Client: The target is a DUF1330 domain-containing protein from Bacteroidota: MDDYIINVGKIEEWQMIKDIPSLDELFQRAKRVLVGGGTVALVREQRDGTSYRFEEFTNLDDFETYKRNVYKYLVE

The starting antibody Fv, with its heavy chain (HC) and light chain (LC) each numbered sequentially, is: VH: QVQLQQPGTDLVKPGASVKLSCKASGYTFTYHFMHWVKQRPGQGLEWIGNIFALVDLVNQNEKFKNKATLTVDKSSSTAYMHLSSLTSEDSAVYYCAIRVDDRHYWGQGTTLTVSS VL: DIVMTQSQKFMSTSVGDRVSVTCKASQNVGSKLAWYQQKPGQSPKALIYSATSRQSGVPDRFTGSGSGTDFTLTISDVQSEDLTEYFCEQSVQLPKTFGGGTKLEIK

Predicted complex (target, then binder):
Amino acid sequence: MDDYIINVGKIEEWQMIKDIPSLDELFQRAKRVLVGGGTVALVREQRDGTSYRFEEFTNLDDFETYKRNVYKYLVE
Amino acid sequence: QVQLQQPGTDLVKPGASVKLSCKASGYTFTYHFMHWVKQRPGQGLEWIGNIFALVDLVNQNEKFKNKATLTVDKSSSTAYMHLSSLTSEDSAVYYCAIRVDDRHYWGQGTTLTVSS
Amino acid sequence: DIVMTQSQKFMSTSVGDRVSVTCKASQNVGSKLAWYQQKPGQSPKALIYSATSRQSGVPDRFTGSGSGTDFTLTISDVQSEDLTEYFCEQSVQLPKTFGGGTKLEIK
């Protein structure tokens, strides 16, 4: 079962420019992985190409909570 | 072009409930916050709350926490506001409003009259 | 809650004049300030967003200025259709709050 990797730097970039379509596409892909029994992992990449994995989801409800928090920063 | 369609009037009895509607078109309904605003005669505008349909995220003015419930029907691109336990204080014009690409758009408002 | 104050409830002016409507926030709202026009029996119509940006279709005679806590809507060359009510709104934090309104009247 392949992990789905989310670069949180991309999430932060899309939050800043309010790119809802890109966020929606990413979260739909992540949901399909979780429904299929896979894992969704959060990583942060550094400038030198290294990255570290700091959170994992195998539970859709926990991931949905993360997703809602991402959209909360866009509240108007 | 962005449009928000609201019924013009509603007349209800005290103690009843009402469900006000706002049908949206001309933009991606689920990608924008729908706001609700109350205006009583001779008084200012009050923000009731908003809803973000993509994830059913609701933000609500504490003042209206026990009065208003915000929902959406994604398939019809329609936002709803349920007002409960109506009193004469609820008689007002109720607007839906959105912001698309920093531009503000308002419905024409529904005038709610709560009277015996 | 952020209190938005429009200190003048009514202002008298004449067609062709320049008039300024003011709005003061109880705390810093940056540039997250909008101006609306509302004619009797109609919904608010957005004039200015982000403190200074004119919404599409709004005449050049409407100008927004200010940032932080003090904001001004200036109407140059006032027309008869401009003799109505104006509101400010902050959207920096929830709940969104509105000024009490300023009605422009014929002198």

Consultant: All the structures and binding outcomes here are computed, and none is measured.

Client: What does HC N59D do? The CDR-H2 asparagine just grazes target V75.

Consultant: The modelled interface deteriorates sharply, so the starting design remains the baseline. No reliable pose emerges; the added negative charge may be unwelcome near target E76.

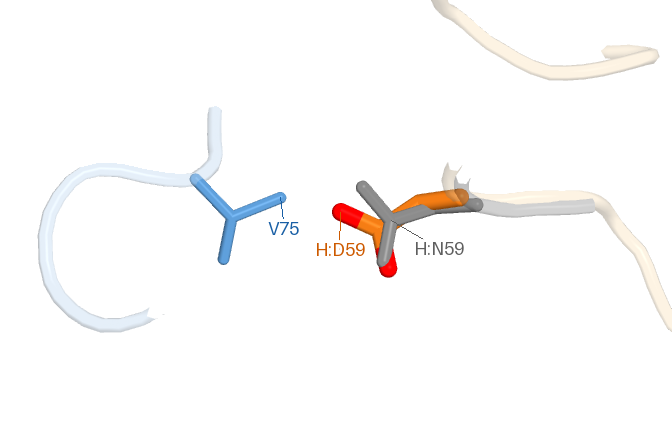
HC N59D overlaid on the earlier pose near target V75, with the old side chain gray, the new one orange and target residues blue. Dashes in these pictures mark polar contacts in a single prediction; the description keeps to bonds found in a majority of the models.

Client: And HC Y31W? This CDR-H1 tyrosine rests against target I20, P21 and D24, hydrogen-bonding to D24.

Consultant: It underperforms badly in silico and cannot be placed with confidence. Tryptophan is bulkier and lacks the hydroxyl, so it probably cannot reproduce the tyrosine's fit.

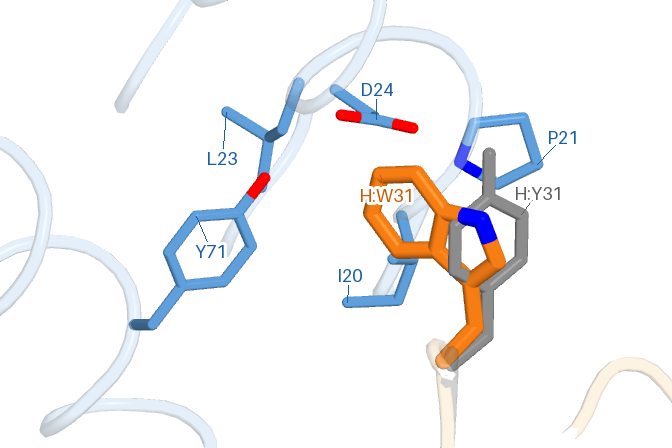
HC Y31W overlaid on the earlier pose, with target I20, P21, D24 and Y71.

Client: What about HC R99T in CDR-H3, where arginine brushes target E76?

Consultant: The score is essentially unchanged, and the baseline stays. Threonine makes equally faint contact, suggesting that the arginine contributes little.

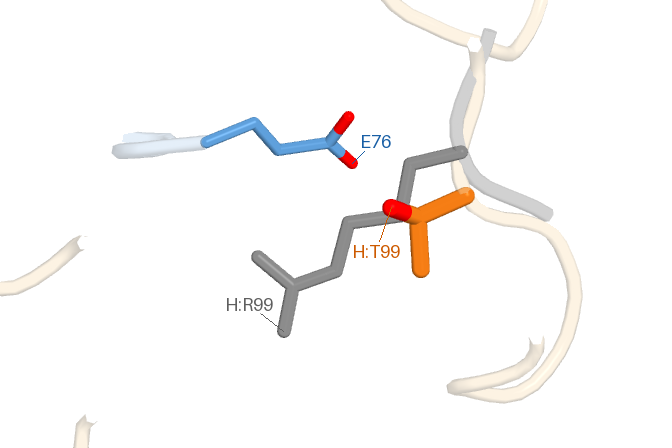
HC R99T beside target E76.

Client: LC K96 in CDR-L3 also skims target E76. How does LC K96R fare?

Consultant: It roughly ties in silico and is not kept. Arginine preserves both the charge and the marginal contact.

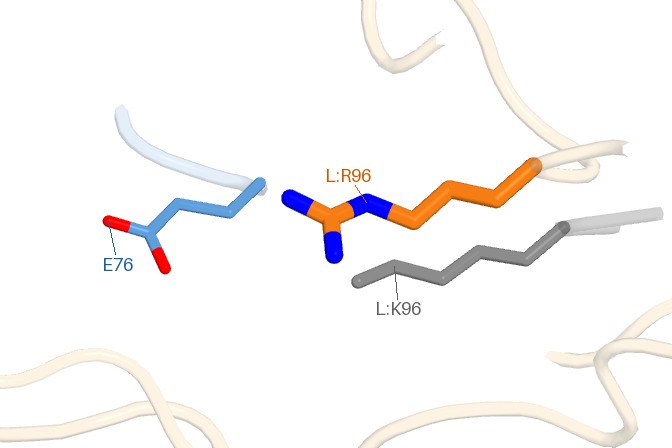
LC K96R beside target E76.

Client: What if HC R99Y puts a ring where arginine grazes target E76?

Consultant: The modelled interface holds about level, so arginine stays. Tyrosine hardly engages that glutamate either, which may explain the indifference.

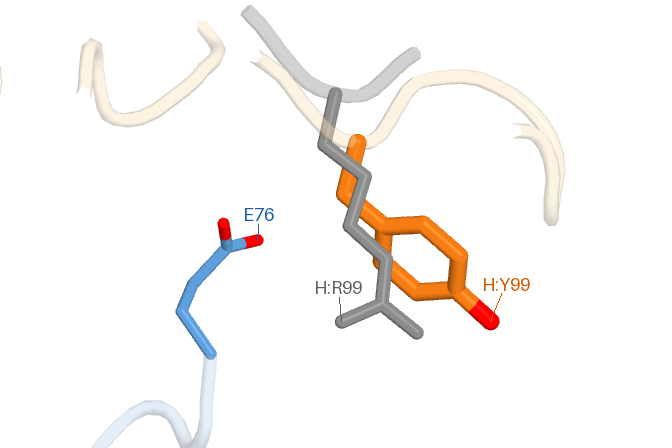
HC R99Y beside target E76.

Client: Take HC F33Y, F52L, V55I and L57E together. In CDR-H1, F33 lies against target L74, V75 and E76. In CDR-H2, F52 meets target I20 and Y71, V55 meets target K67, R68 and Y71, and L57 meets target K72.

Consultant: This variant is far inferior by the score, with no dependable pose. Altering so much hydrophobic surface may disrupt the packing, but no single substitution can be blamed.

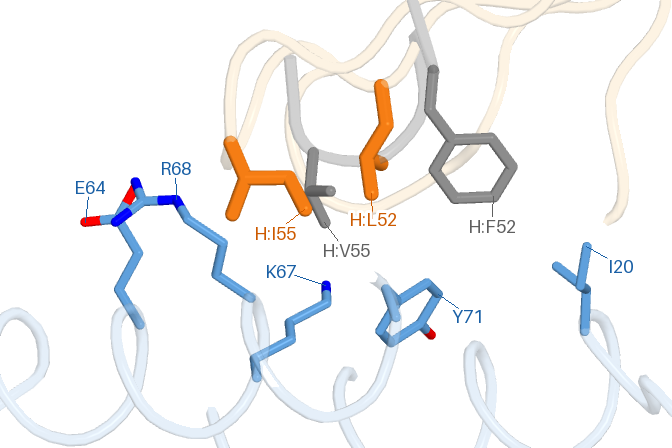
HC V55I and F52L with target I20, E64, K67, R68 and Y71.

Client: How about HC F33W alone, enlarging the ring against target L74, V75 and E76?

Consultant: The modelled interface improves, and this becomes the baseline. Tryptophan keeps those contacts and hydrogen-bonds to the target L74 backbone, while HC L57 gains contact with target R68. The indole probably helps by offering a broader surface and an NH donor that phenylalanine lacks.

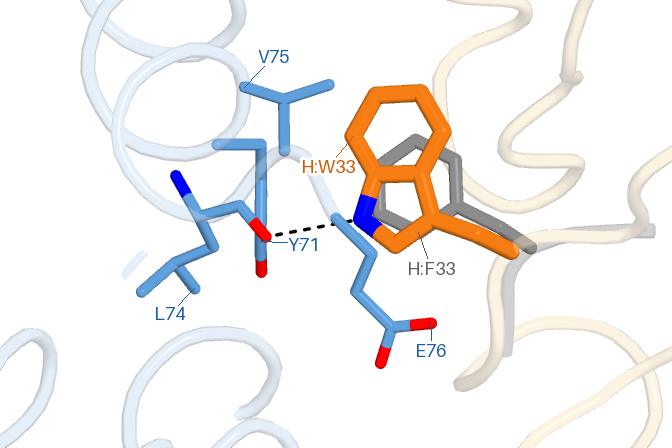
HC F33W with target Y71, L74, V75 and E76.

Client: What does HC Y31Q do to that baseline? The tyrosine still touches target I20 and P21 and bonds to D24.

Consultant: It underperforms severely in silico, leaving no trustworthy pose. Glutamine can form hydrogen bonds but has no ring. Since tryptophan also fares poorly, this arrangement seems to need tyrosine's particular shape and hydroxyl.

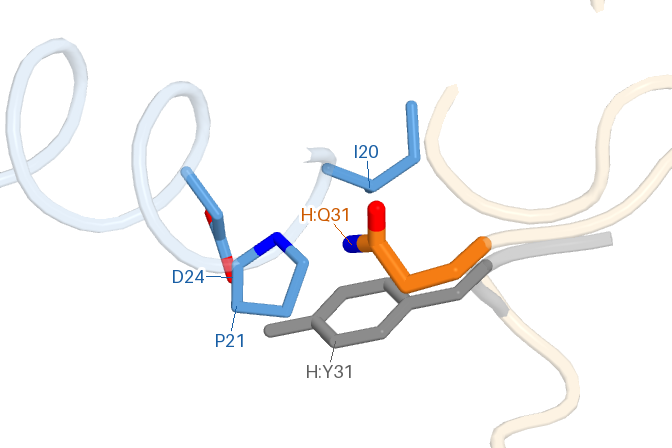
HC Y31Q overlaid on the earlier pose, with target I20, P21 and D24.

Client: And HC N50D? This CDR-H2 asparagine hydrogen-bonds to the backbone of target E76.

Consultant: The result is inferior by the score. Aspartate lacks the amide donor and sits close to the glutamate, probably repelling it. HC W33 also loses its hold on target L74 and V75.

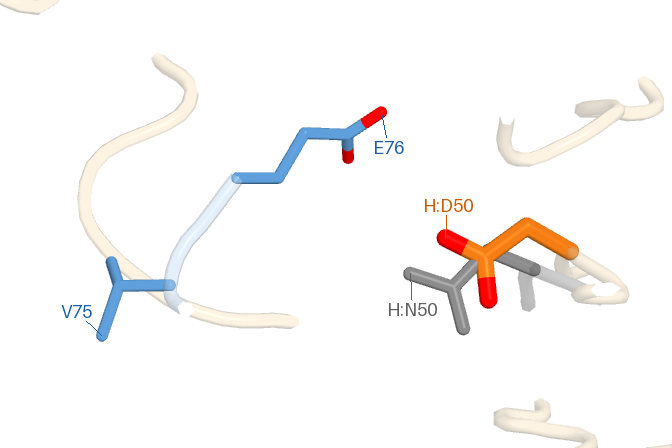
HC N50D with target V75 and E76.

Client: Consider HC H32Y and W33Y with LC T52S and K96R. HC H32 and LC T52 have no stable target contact, HC W33 covers target L74 through E76, and LC K96 grazes E76.

Consultant: The modelled interface deteriorates. LC R96 forms a salt bridge with target E76, but HC Y33 only brushes target Y71 and K72, and HC H35 and N50 lose their contacts with E76. Losing tryptophan is a plausible cause, though it is not isolated.

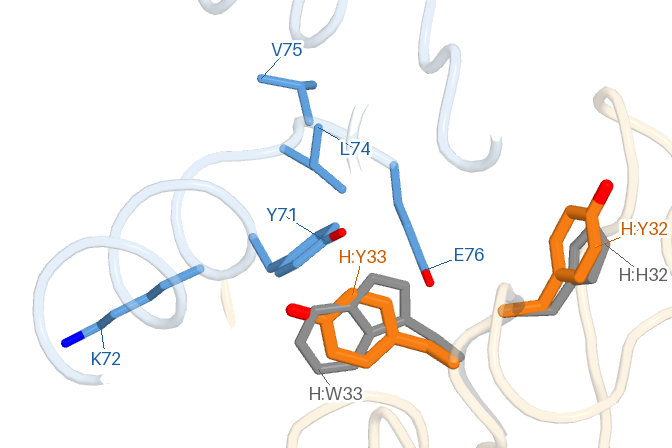
HC W33Y and H32Y with target Y71, K72, L74, V75 and E76.

Client: What about HC Y31Q, F52K, L54V and R99K? Y31 contacts target I20, P21 and D24; F52 meets target I20 and Y71; L54, in CDR-H2, meets target D24 and Y71; and R99 skims target E76.

Consultant: This combination outperforms the baseline in silico, and all four substitutions carry forward. HC K52 forms a salt bridge with target D24, and HC K99 another with target E76. HC V54 sits against target D24 and Q28, while HC Q31 has no lasting contact and HC W33 lets go of target L74. Charge pairing may replace the aromatic packing and make HC Y31 dispensable, but the credit belongs to the set.

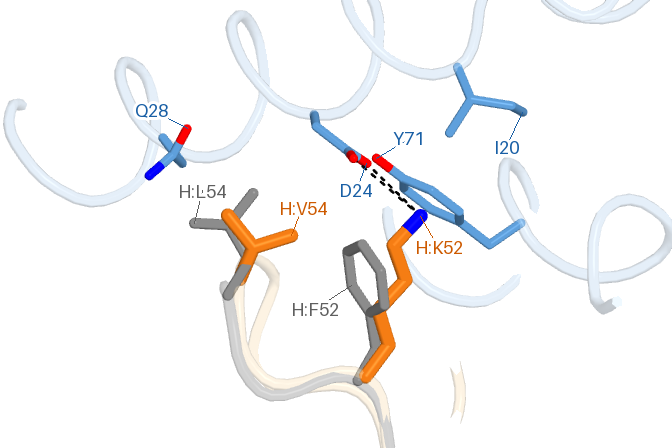
HC L54V and F52K, with the old binder overlaid on the new pose, near target I20, D24, Q28 and Y71.

Client: Does HC A53S matter? That CDR-H2 alanine has no consistent contact with the target.

Consultant: It is superior by the score and becomes the baseline. Serine has no consistent contact either, so the contacts do not explain the gain.

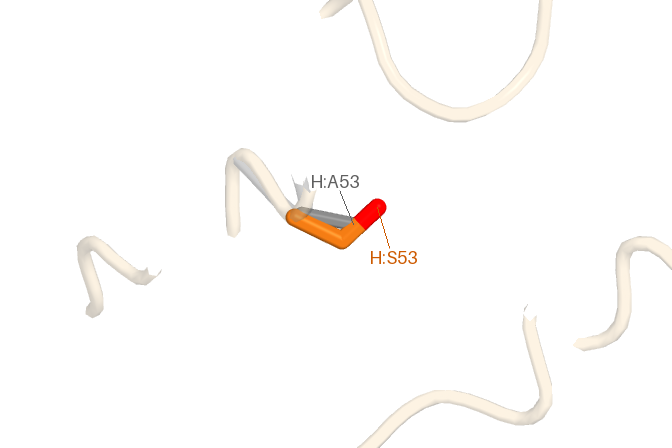
HC A53S, with no target residue close enough to draw.

Client: Suppose HC W33Y, V55I and V58T join LC K32F. HC W33 touches target V75 and E76. HC V55 touches target D24 and Y71 and has a backbone hydrogen bond with K67, as HC V58 does with target R68. LC K32, in CDR-L1, lies near the like-charged target K18.

Consultant: The modelled interface deteriorates greatly. HC I55 and T58 preserve their contacts, and the like-charge pairing disappears, but HC Y33 retains only target V75 and HC K99 loses its salt bridge. A looser hold on target E76 may be responsible.

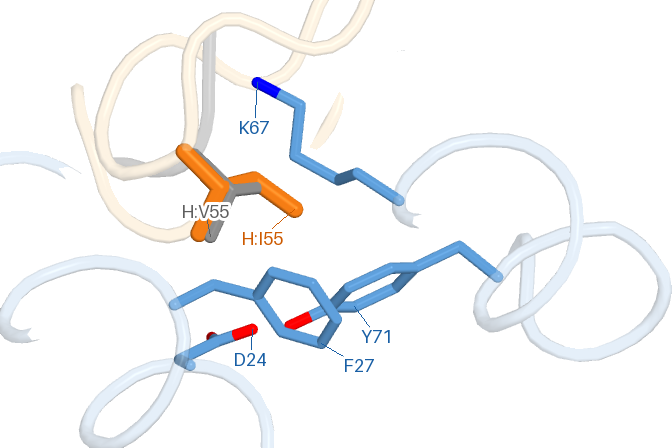
HC V55I with target D24, F27, K67 and Y71.

Client: And HC W33V, N50G and V58I with LC V92L? HC W33 lies on target V75 and E76, HC N50 grazes V75, and HC V58 bonds to target R68. LC V92, in CDR-L3, has no regular contact.

Consultant: That set underperforms in silico. HC V33 keeps only target E76, HC G50 has no stable contact, HC I58 merely brushes target R68, and LC L92 skims target Y73 and V75. HC K52 gains a salt bridge with target E76, but CDR-H2 loses some packing on target D24, K67 and Y71, which may outweigh it.

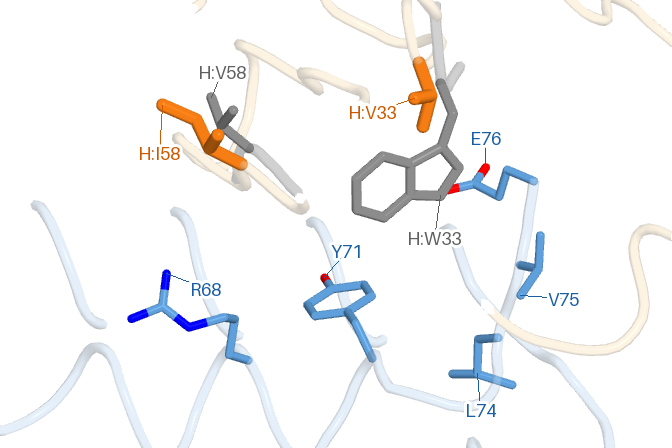
HC W33V and V58I with target R68, Y71, L74, V75 and E76.

Client: How about HC W33Y, N50H, N59D and K99D? W33 and N50 contact the target as just described, N59 hydrogen-bonds to target R68, and K99 pairs with target E76.

Consultant: By the score it is greatly inferior, and no credible pose appears. Reversing the charge opposite target E76 is a likely problem, though HC N59D also fares badly alone in the starting design.

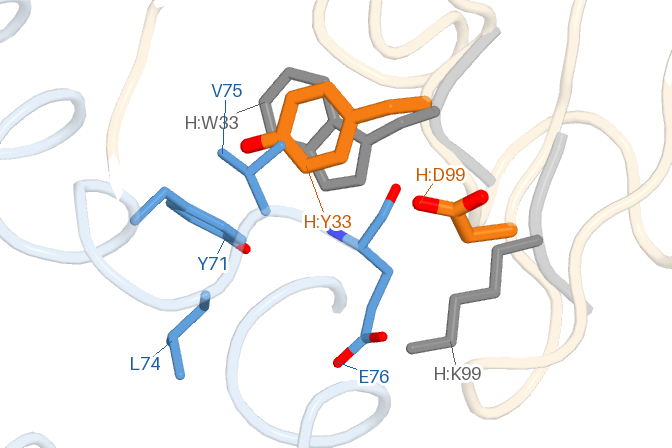
HC W33Y and K99D overlaid on the earlier pose, with target Y71, L74, V75 and E76.

Client: What does HC V54K do, where valine rests against target D24 and Q28?

Consultant: The modelled interface deteriorates steeply. Lysine touches the same residues without forming a salt bridge, and HC W33 loses contact with target E76. Another positive charge near HC K52 may be unfavorable, but the contacts hardly explain so large a drop.

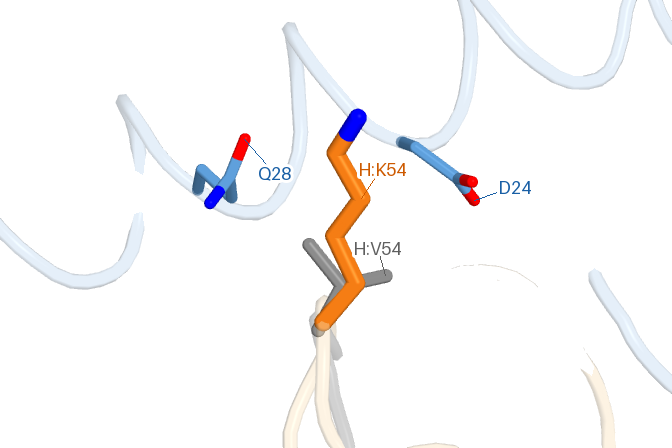
HC V54K with target D24 and Q28.

Client: Which design is best overall?

Consultant: The baseline carrying HC Y31Q, F33W, F52K, A53S, L54V and R99K far outperforms the start in silico, with moderate confidence in its predicted interface. Its sequence is: VH: QVQLQQPGTDLVKPGASVKLSCKASGYTFTQHWMHWVKQRPGQGLEWIGNIKSVVDLVNQNEKFKNKATLTVDKSSSTAYMHLSSLTSEDSAVYYCAIKVDDRHYWGQGTTLTVSS VL: DIVMTQSQKFMSTSVGDRVSVTCKASQNVGSKLAWYQQKPGQSPKALIYSATSRQSGVPDRFTGSGSGTDFTLTISDVQSEDLTEYFCEQSVQLPKTFGGGTKLEIK

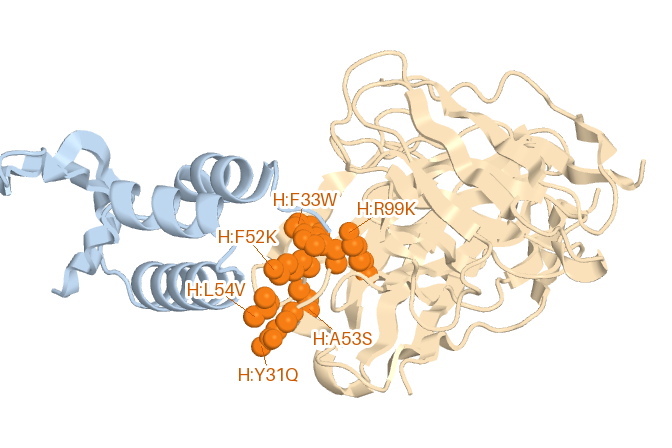
The whole final complex, with the target pale blue, the binder pale orange and side chains that differ from the start as orange spheres.

Client: What does this target want from a binder?

Consultant: The predictions favor an interface carried mainly by the heavy chain. Tryptophan at HC 33 covers target V75 and E76, supported by HC H35 and LC L94. Lysines at HC 52 and 99 pair with target D24 and E76, although their benefit appears only within a combination. In CDR-H2, aliphatic side chains at HC 54, 55 and 57 cover target D24, Q28, K67, R68 and Y71, while HC D56 pairs with target K31, and HC V58 and N59 hydrogen-bond to target R68. Serine is favored at HC 53, for unclear reasons.

The predictions disfavor aspartate at HC 50 or 59, lysine at HC 54, and replacing HC Y31 alone while it still contacts the target. Every combination that removes HC W33 also underperforms, even when it adds a salt bridge, so new charge pairs seem most useful when the central packing survives.